# A Helical Minibinder on a Bacterial Nucleotidyltransferase Domain

The surface covered by this binder was built from a strand bearing aromatic side chains, a greasy loop and parts of nearby helices, with charged residues around the rim. It belonged to a bacterial nucleotidyltransferase domain-containing protein, of which the sequence below may be a single domain. All structures were computed, and whether a mutation helped or harmed binding was a prediction that no experiment checked.

Target sequence: MPLPNLNHEGELPEGIHPATIDEVVAQFGSGTEQRVVVTERLKHIYQLAKETGHLQRLLIFGSYITAKPKPNDIDVVIIFDDDFDIAACTEDIERLLTHQQTENEFGASIFWIRPSLLFLETLEEFVEGWQVKRDGTRRGIIEVRK

Starting binder sequence: MREYSSFYREIYVQLQQAWEEVRQARAQGLSSDVVDNIERRLEDVLEAAGRIDDEAFREEIISLAEMALFRLRKA

A model of the two together, with the target as the first chain:
Amino acid sequence: MPLPNLNHEGELPEGIHPATIDEVVAQFGSGTEQRVVVTERLKHIYQLAKETGHLQRLLIFGSYITAKPKPNDIDVVIIFDDDFDIAACTEDIERLLTHQQTENEFGASIFWIRPSLLFLETLEEFVEGWQVKRDGTRRGIIEVRK
Amino acid sequence: MREYSSFYREIYVQLQQAWEEVRQARAQGLSSDVVDNIERRLEDVLEAAGRIDDEAFREEIISLAEMALFRLRKA
Repeated sequence: MPLPNLNHEGELPEGIHPATIDEVVAQFGSGTEQRVVVTERLKHIYQLAKETGHLQRLLIFGSYITAKPKPNDIDVVIIFDDDFDIAACTEDIERLLTHQQTENEFGASIFWIRPSLLFLETLEEFVEGWQVKRDGTRRGIIEVRK
Repeated sequence: MREYSSFYREIYVQLQQAWEEVRQARAQGLSSDVVDNIERRLEDVLEAAGRIDDEAFREEIISLAEMALFRLRKA
């Protein structure tokens, strides 16, 4: 099923919307050169996360999944399984997941976690929390599916 | 299974407390004083995490602290 249309505020309706990478690209991956650049970064992040063999879930949030013509960056949360060990990764994956990159330098905010590190909330509460904006209102996010 | 020293446990507790403060502040509304205090605590966690020798634990703590800062500063 395709992603829902954006609402009148240029955002996804509230909910965690499953979509393949191709469906995300079809809706958000064109229109400006900035969107093309950010989309290639998203594809690269997704490919590296899959190459770990430990990817469970990948969430996309932020301005990329809105009507904003030139989103500044790609914002993702990567959820690995509990066997994931960054110290065992290739250099490319380790670099991707260390905090040398900032939204100011690479156009990406890449966060990651293993579920066992969630000590104050369930995994589903953690995921749902990414729908909450600074002013307390909510909007939809995307979960990448195979 | 990973083992935690008392130093690592103290960092973990500080991070847990900061994360709960972010959750509570968002539920009650954010003031600049509350935001500044939580930011300072999270930056202290990041500084302490830089002294963690275990790479996997260090990077996990940094990722959690950076996520909390991001949720505090941005929607």

The 75-residue binder met the target mainly through its first and third helices. The first lay against the target's Phe119, Leu120 and Phe126, while the third crossed Phe111, Trp112 and Ile113 and reached Phe61 and Trp130. Each mutant was compared with the parent sequence, meaning the best design up to that point.

## 1. R23Y/F70Y

The R23Y/F70Y mutant ranked about level with the parent sequence, which was retained. In the binder's first helix, Arg23 had only grazed the target's Leu120, and Tyr23 found no lasting partner. In the third helix, Tyr70 rested against the target's Phe61, Phe111 and Trp130, just as Phe70 had. Tyrosine preserves the six-membered aromatic ring, which probably let this cluster survive.

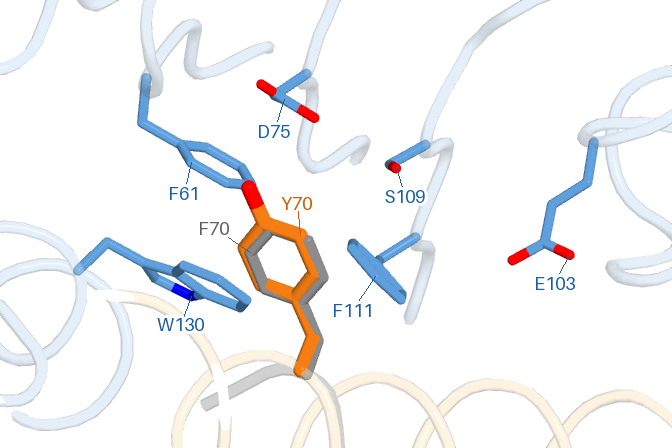
F70Y beside the target's Phe61, Phe111 and Trp130, with the old side chain gray, the new one orange and target residues blue. These views use one predicted model apiece and draw its polar contacts as dashes; the text counts only contacts that most of the models share.

## 2. A56Y/M67Y

With A56Y/M67Y the design ranked far lower and was set aside. The binder's Ala56 had lain at the fringe of the target's Asp85 and Ile86, while its Met67 had nestled among Phe111, Ile113, Phe126 and Trp130. The mutant could not be placed reliably on the target. A rigid ring may fit poorly where flexible methionine had served, but enlarging Ala56, also in the third helix, could equally have been responsible.

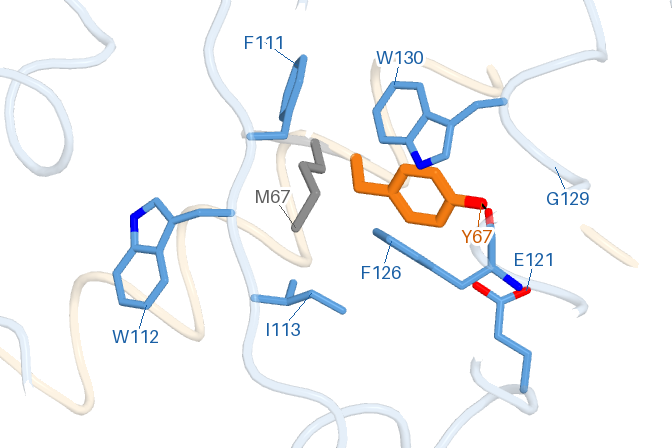
M67Y amid the target's Phe111, Ile113, Phe126 and Trp130.

## 3. A75W

A75W gave a better predicted binder and became the parent sequence. At the binder's C-terminus, alanine had leaned only on the target's Arg134. Tryptophan reached Phe61, Gly62, Trp130 and Arg139 and hydrogen-bonded to the backbone of Trp130, while its own backbone bonded to that of Arg134. The broad indole probably anchored the tail on surface that a methyl group could not cover.

Elsewhere, the binder's Arg23 gained a salt bridge to the target's Glu121, Gln16 met Leu120 and Leu30 met Arg134, although Met67 drew away from Ile113.

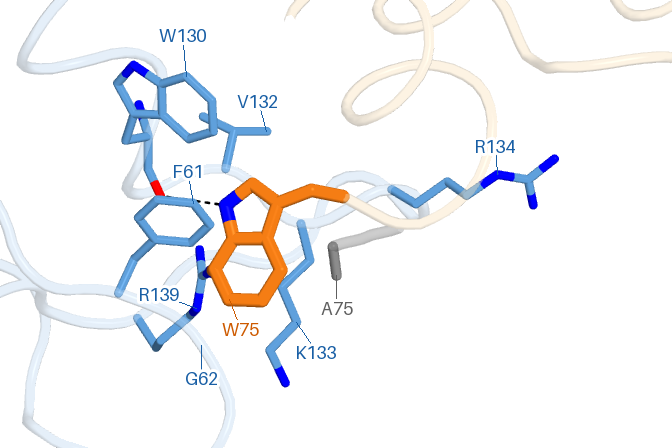
A75W with the target's Phe61, Gly62, Trp130, Arg134 and Arg139.

## 4. E59K

The E59K mutant was a poorer predicted binder and was not kept. Glu59, in the binder's third helix, had rested on the target's Ile86 and Thr98. Lysine held on to Ile86 and formed a salt bridge with Glu94, but gave up Thr98. Farther off, the binder's Leu30 and Leu72 lost hold of the target's Arg134, and Arg71 lost a hydrogen bond to the Gly129 backbone. An exposed salt bridge competes with water, and this one apparently did not repay those losses.

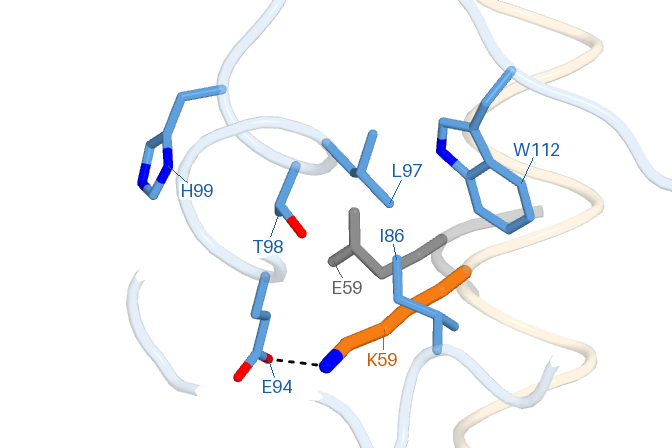
E59K near the target's Ile86, Glu94 and Thr98.

## 5. E60I/S63D

E60I/S63D ranked far below the parent sequence and was discarded. In the binder's third helix, Glu60 had lain against the target's Trp112 and Leu117 and paired with Arg114. Ser63 had sat on Trp112 and hydrogen-bonded to its backbone. No dependable complex emerged for the mutant. Isoleucine cannot form a salt bridge, and aspartate puts a charge where a neutral hydroxyl had been, so either mutation could have done the damage.

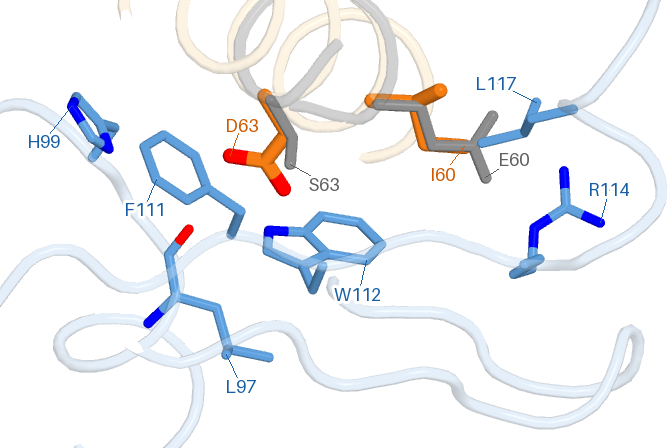
E60I/S63D laid onto the parent's pose, beside the target's Trp112, Arg114 and Leu117.

## 6. E59D

Shortening the binder's Glu59 through E59D made a much poorer predicted binder, and the parent sequence stood. Aspartate still touched the target's Ile86, but lost Thr98 and brought its negative charge close to Glu94. The binder's Glu55 also left the target's Ala87, though Met67 regained Ile113. Lysine and aspartate had both forfeited Thr98, suggesting that this contact mattered, and repulsion may explain why aspartate fared worse.

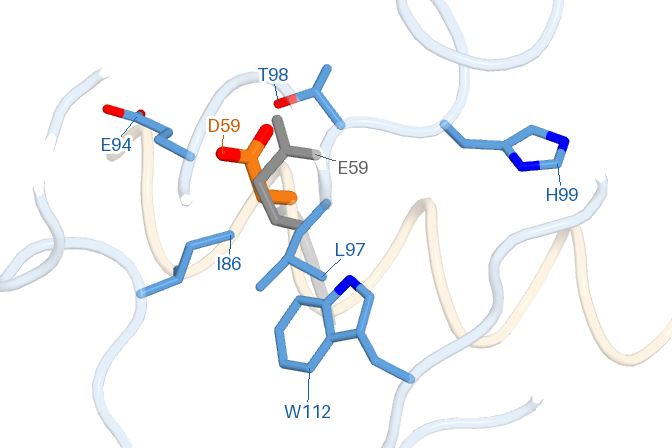
E59D with the target's Ile86, Glu94 and Thr98.

## 7. F70S

The F70S mutant ranked far lower and was dropped. The binder's Phe70 had filled the space among the target's Phe61, Phe111 and Trp130, and with serine there the binding mode became uncertain. A small polar side chain presumably left these aromatic faces without a partner.

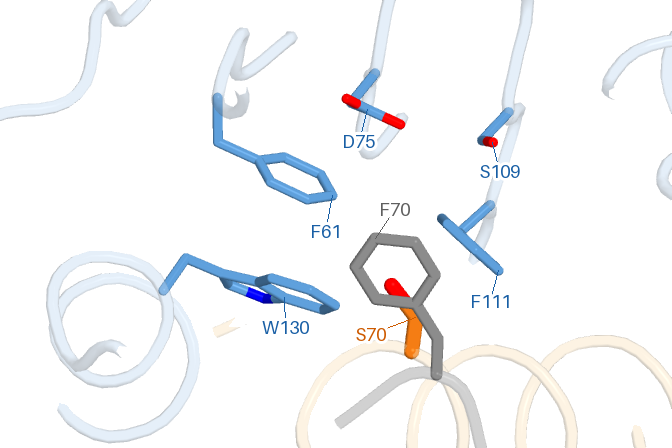
F70S facing the target's Phe61, Phe111 and Trp130.

## 8. F70H

F70H yielded a poorer predicted binder, leaving phenylalanine in the parent sequence. Histidine stayed against the target's Phe61 and Phe111 but no longer reached Trp130. Some new contacts appeared along the binder's third helix, while its Arg26 lost hydrogen bonds to the target backbone at Val132 and Lys133. Taken with tyrosine and serine, the result suggested that position 70 needed a ring large and hydrophobic enough to span the whole cluster.

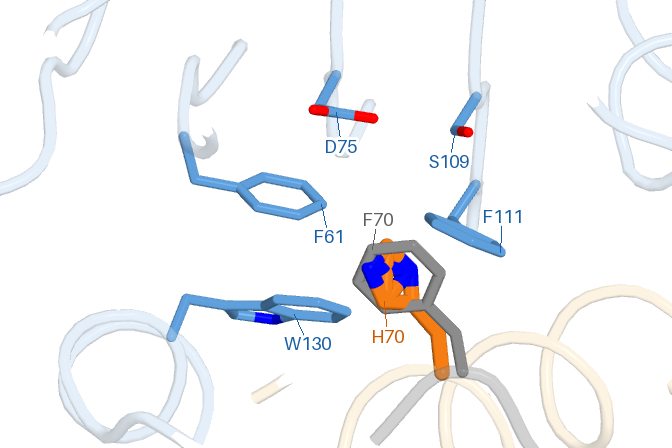
F70H among the target's Phe61, Phe111 and Trp130.

## 9. E66Y

The E66Y mutant ranked higher and took over as the parent sequence. Glu66, in the binder's third helix, had by now only brushed the target's Phe111, and tyrosine made similarly faint contact with Gln100, Gln101 and Phe111. The binder's Trp19 gained the target's Phe119, while Arg23 lost its salt bridge to Glu121. Removing a charge beside a hydrophobic patch may have helped, but the contacts offered no clear explanation.

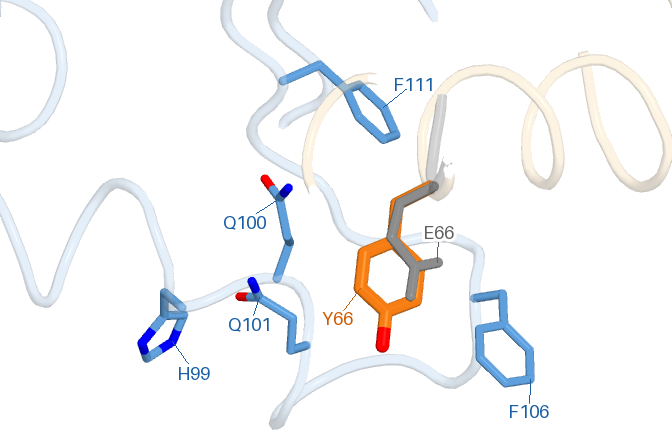
E66Y near the target's Gln100, Gln101 and Phe111.

## 10. Q16N

Q16N produced a better predicted binder and was carried forward. In the binder's first helix, glutamine had simply lain against the target's Phe119. Asparagine touched both Phe119 and Leu120 and hydrogen-bonded to the backbone of Leu117 and Phe119. Being one methylene shorter, it probably held its amide at a suitable distance from the main chain of this greasy loop.

The binder's Tyr12 also reached the target's Leu117, and Arg23 recovered its salt bridge, while Trp19 released Phe119, Glu59 left Trp112 and Trp75 left Lys133.

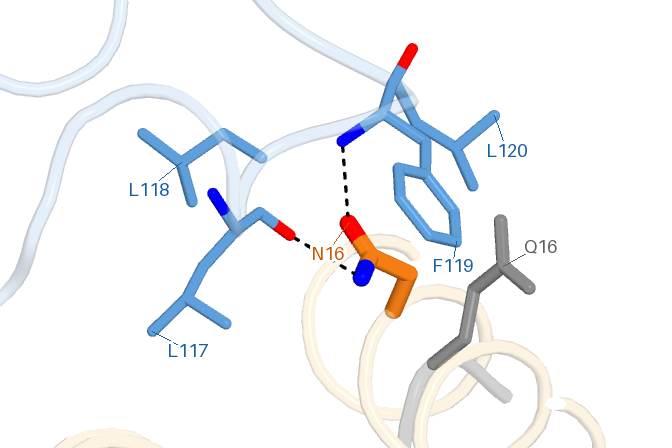
Q16N against the target's Leu117, Phe119 and Leu120.

## 11. M67R/R73M

The double mutant M67R/R73M ranked far lower and was not pursued. The binder's Met67 had been enclosed by the target's Phe111, Phe126 and Trp130, and Arg73, near the end of the same helix, had bonded through its backbone to Arg134. The mutant had no trustworthy position on the target. Since methionine could in principle keep a backbone bond, burying a charge at position 67 seemed the likelier cause, though neither mutation was tested alone.

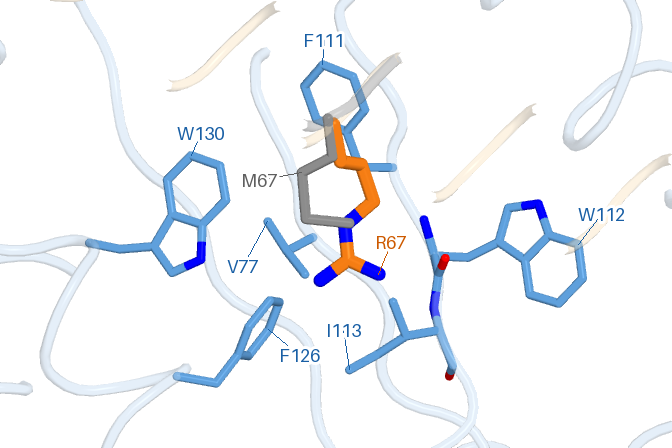
M67R laid onto the parent's pose, among the target's Phe111, Phe126 and Trp130.

## 12. Y12W/E59K

Y12W/E59K was a better predicted binder, and both mutations entered the parent sequence. In the binder's first helix, Trp12 kept the tyrosine's contacts with the target's Leu117 and Phe119 and added a hydrogen bond to the Leu117 backbone. Lys59 again stayed on Ile86 and exchanged Thr98 for a salt bridge with Glu94. In addition, the binder's Val13 met the target's Phe119, Glu60 settled against Arg114, and Ser63 gained a hydrogen bond to the Trp112 side chain.

Because E59K alone had ranked lower, tryptophan was the more plausible source of the gain. The parent had changed in the meantime, however, so the credit remained uncertain.

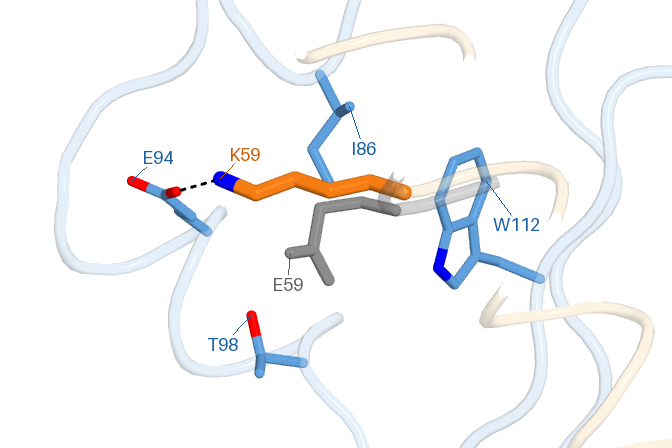
E59K beside the target's Ile86, Glu94, Thr98 and Trp112.

## 13. W75D

With W75D the design became a much poorer predicted binder, so tryptophan stayed. The binder's terminal indole had covered the target's Phe61, Gly62 and Arg139. Aspartate instead lay against Lys133 and Arg134, hydrogen-bonding to the latter's backbone. At a distance, the binder's Trp12 and Asn16 lost their bonds to the target's Leu117, and Val13 lost Phe119. Basic neighbours might seem to invite an acid, but the comparison with both alanine and aspartate suggested that broad packing counted for more.

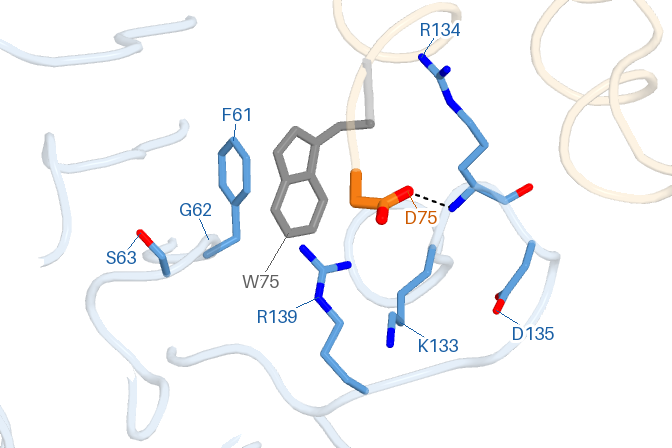
W75D with the target's Phe61, Gly62, Lys133, Arg134 and Arg139.

## 14. E43Y

The E43Y mutant ranked much the same as the parent sequence and was not adopted. Position 43 lay in the binder's second helix, where neither glutamate nor tyrosine made steady contact with the target. The new ring presumably had nothing there to recognize.

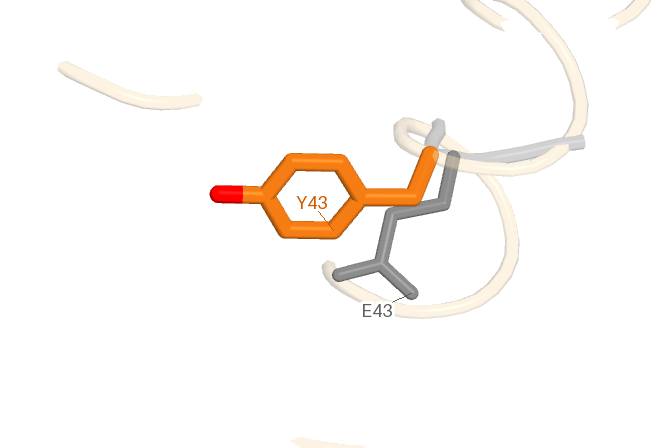
E43Y, with no target residue close enough to be drawn.

## 15. S63D

On its own, S63D ranked far lower and was rejected. The binder's Ser63 had fitted against the target's Trp112, hydrogen-bonding to both its backbone and its side chain. With aspartate, no convincing arrangement of the complex was found. A carboxylate is larger than a hydroxyl, costly to strip of water and normally unable to donate a hydrogen bond, any of which could have spoiled the fit. This mutation might therefore have sufficed to undo E60I/S63D, leaving the effect of E60I unknown.

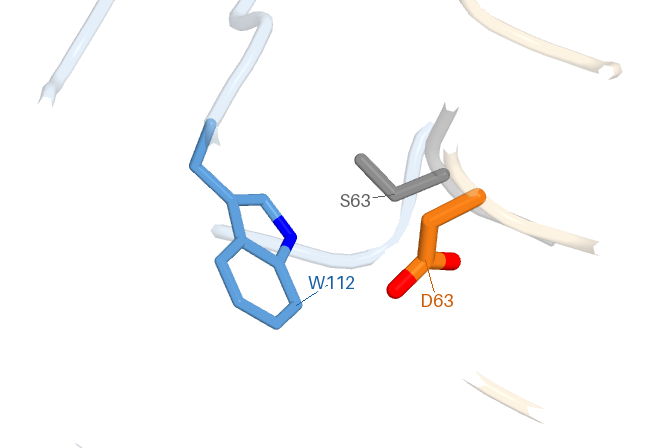
S63D next to the target's Trp112.

## 16. A27H

A27H made a much poorer predicted binder, and the parent sequence was unchanged. Ala27, in the binder's first helix, had no stable contact with the target, and histidine merely skimmed Val132 and Arg138. The binder's Arg23 stopped packing against the target's Glu121, while Lys74 gained a salt bridge to Glu103. Crowding was possible, but these modest shifts did not account for so large a fall.

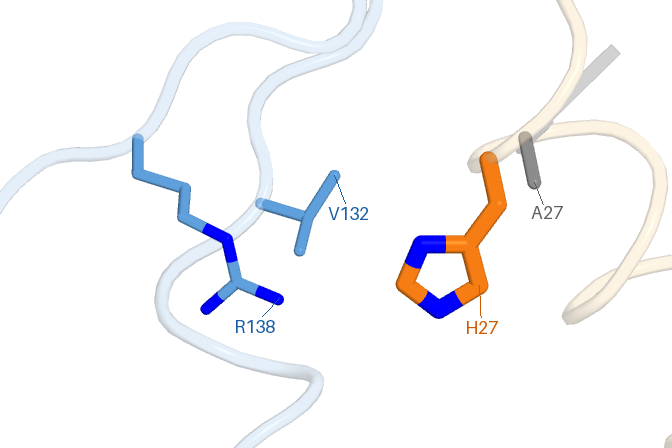
A27H near the target's Val132 and Arg138.

## 17. Q17E

The Q17E mutant was an essentially unchanged predicted binder and was not carried forward. Glutamine and glutamate at this position in the binder's first helix both made only glancing contact with the target's Leu120. The added charge probably remained in water.

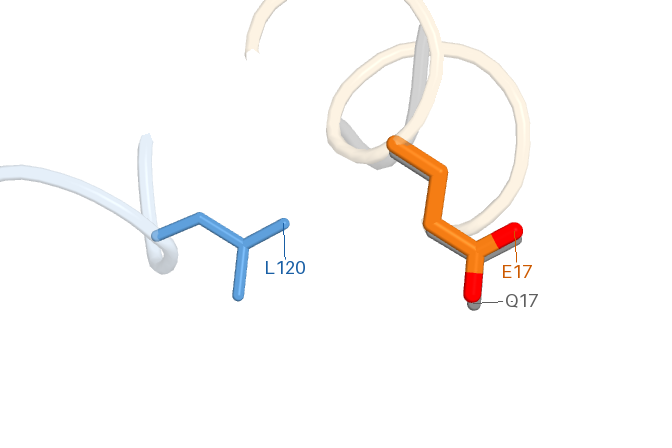
Q17E beside the target's Leu120.

## The resulting design and the target's preferences

The best design carried Y12W/Q16N/E59K/E66Y/A75W. It ranked far higher than the starting binder, and its interface was predicted with confidence.

Final binder sequence: MREYSSFYREIWVQLNQAWEEVRQARAQGLSSDVVDNIERRLEDVLEAAGRIDDEAFRKEIISLAYMALFRLRKW

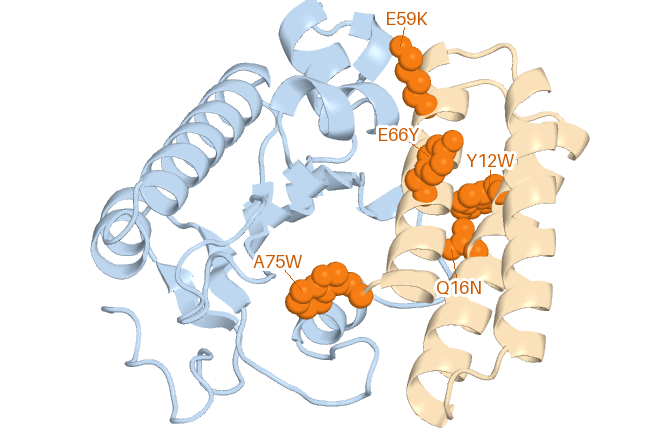
The whole final complex, with the target pale blue, the binder pale orange and side chains that differ from the start as orange spheres.

The predictions favored hydrophobic side chains against the target's aromatic cluster of Phe61, Phe111, Phe126 and Trp130. On the binder this meant phenylalanine, or apparently tyrosine, at position 70 and tryptophan at 75. Methionine seemed suited to 67, although its replacements came only in double mutants. Tyrosine was preferred to glutamate at 66, where it finally rested on the target's His99.

Around this core, the models favored neutral side chains that both packed and formed hydrogen bonds: the binder's Ser63 against the target's Trp112, and Asn16, probably aided by Trp12, against the loop from Leu117 to Leu120. The binder's Glu60 and Arg23 paired with the target's Arg114 and Glu121, but their separate worth was untested, and lysine at 59 had no demonstrated benefit of its own.

The predictions weighed against aspartate at binder positions 59, 63 and 75, serine or histidine at 70, and histidine at 27. Overall, they favored covering the target's aromatic surface and satisfying its exposed backbone over adding charges to match its rim.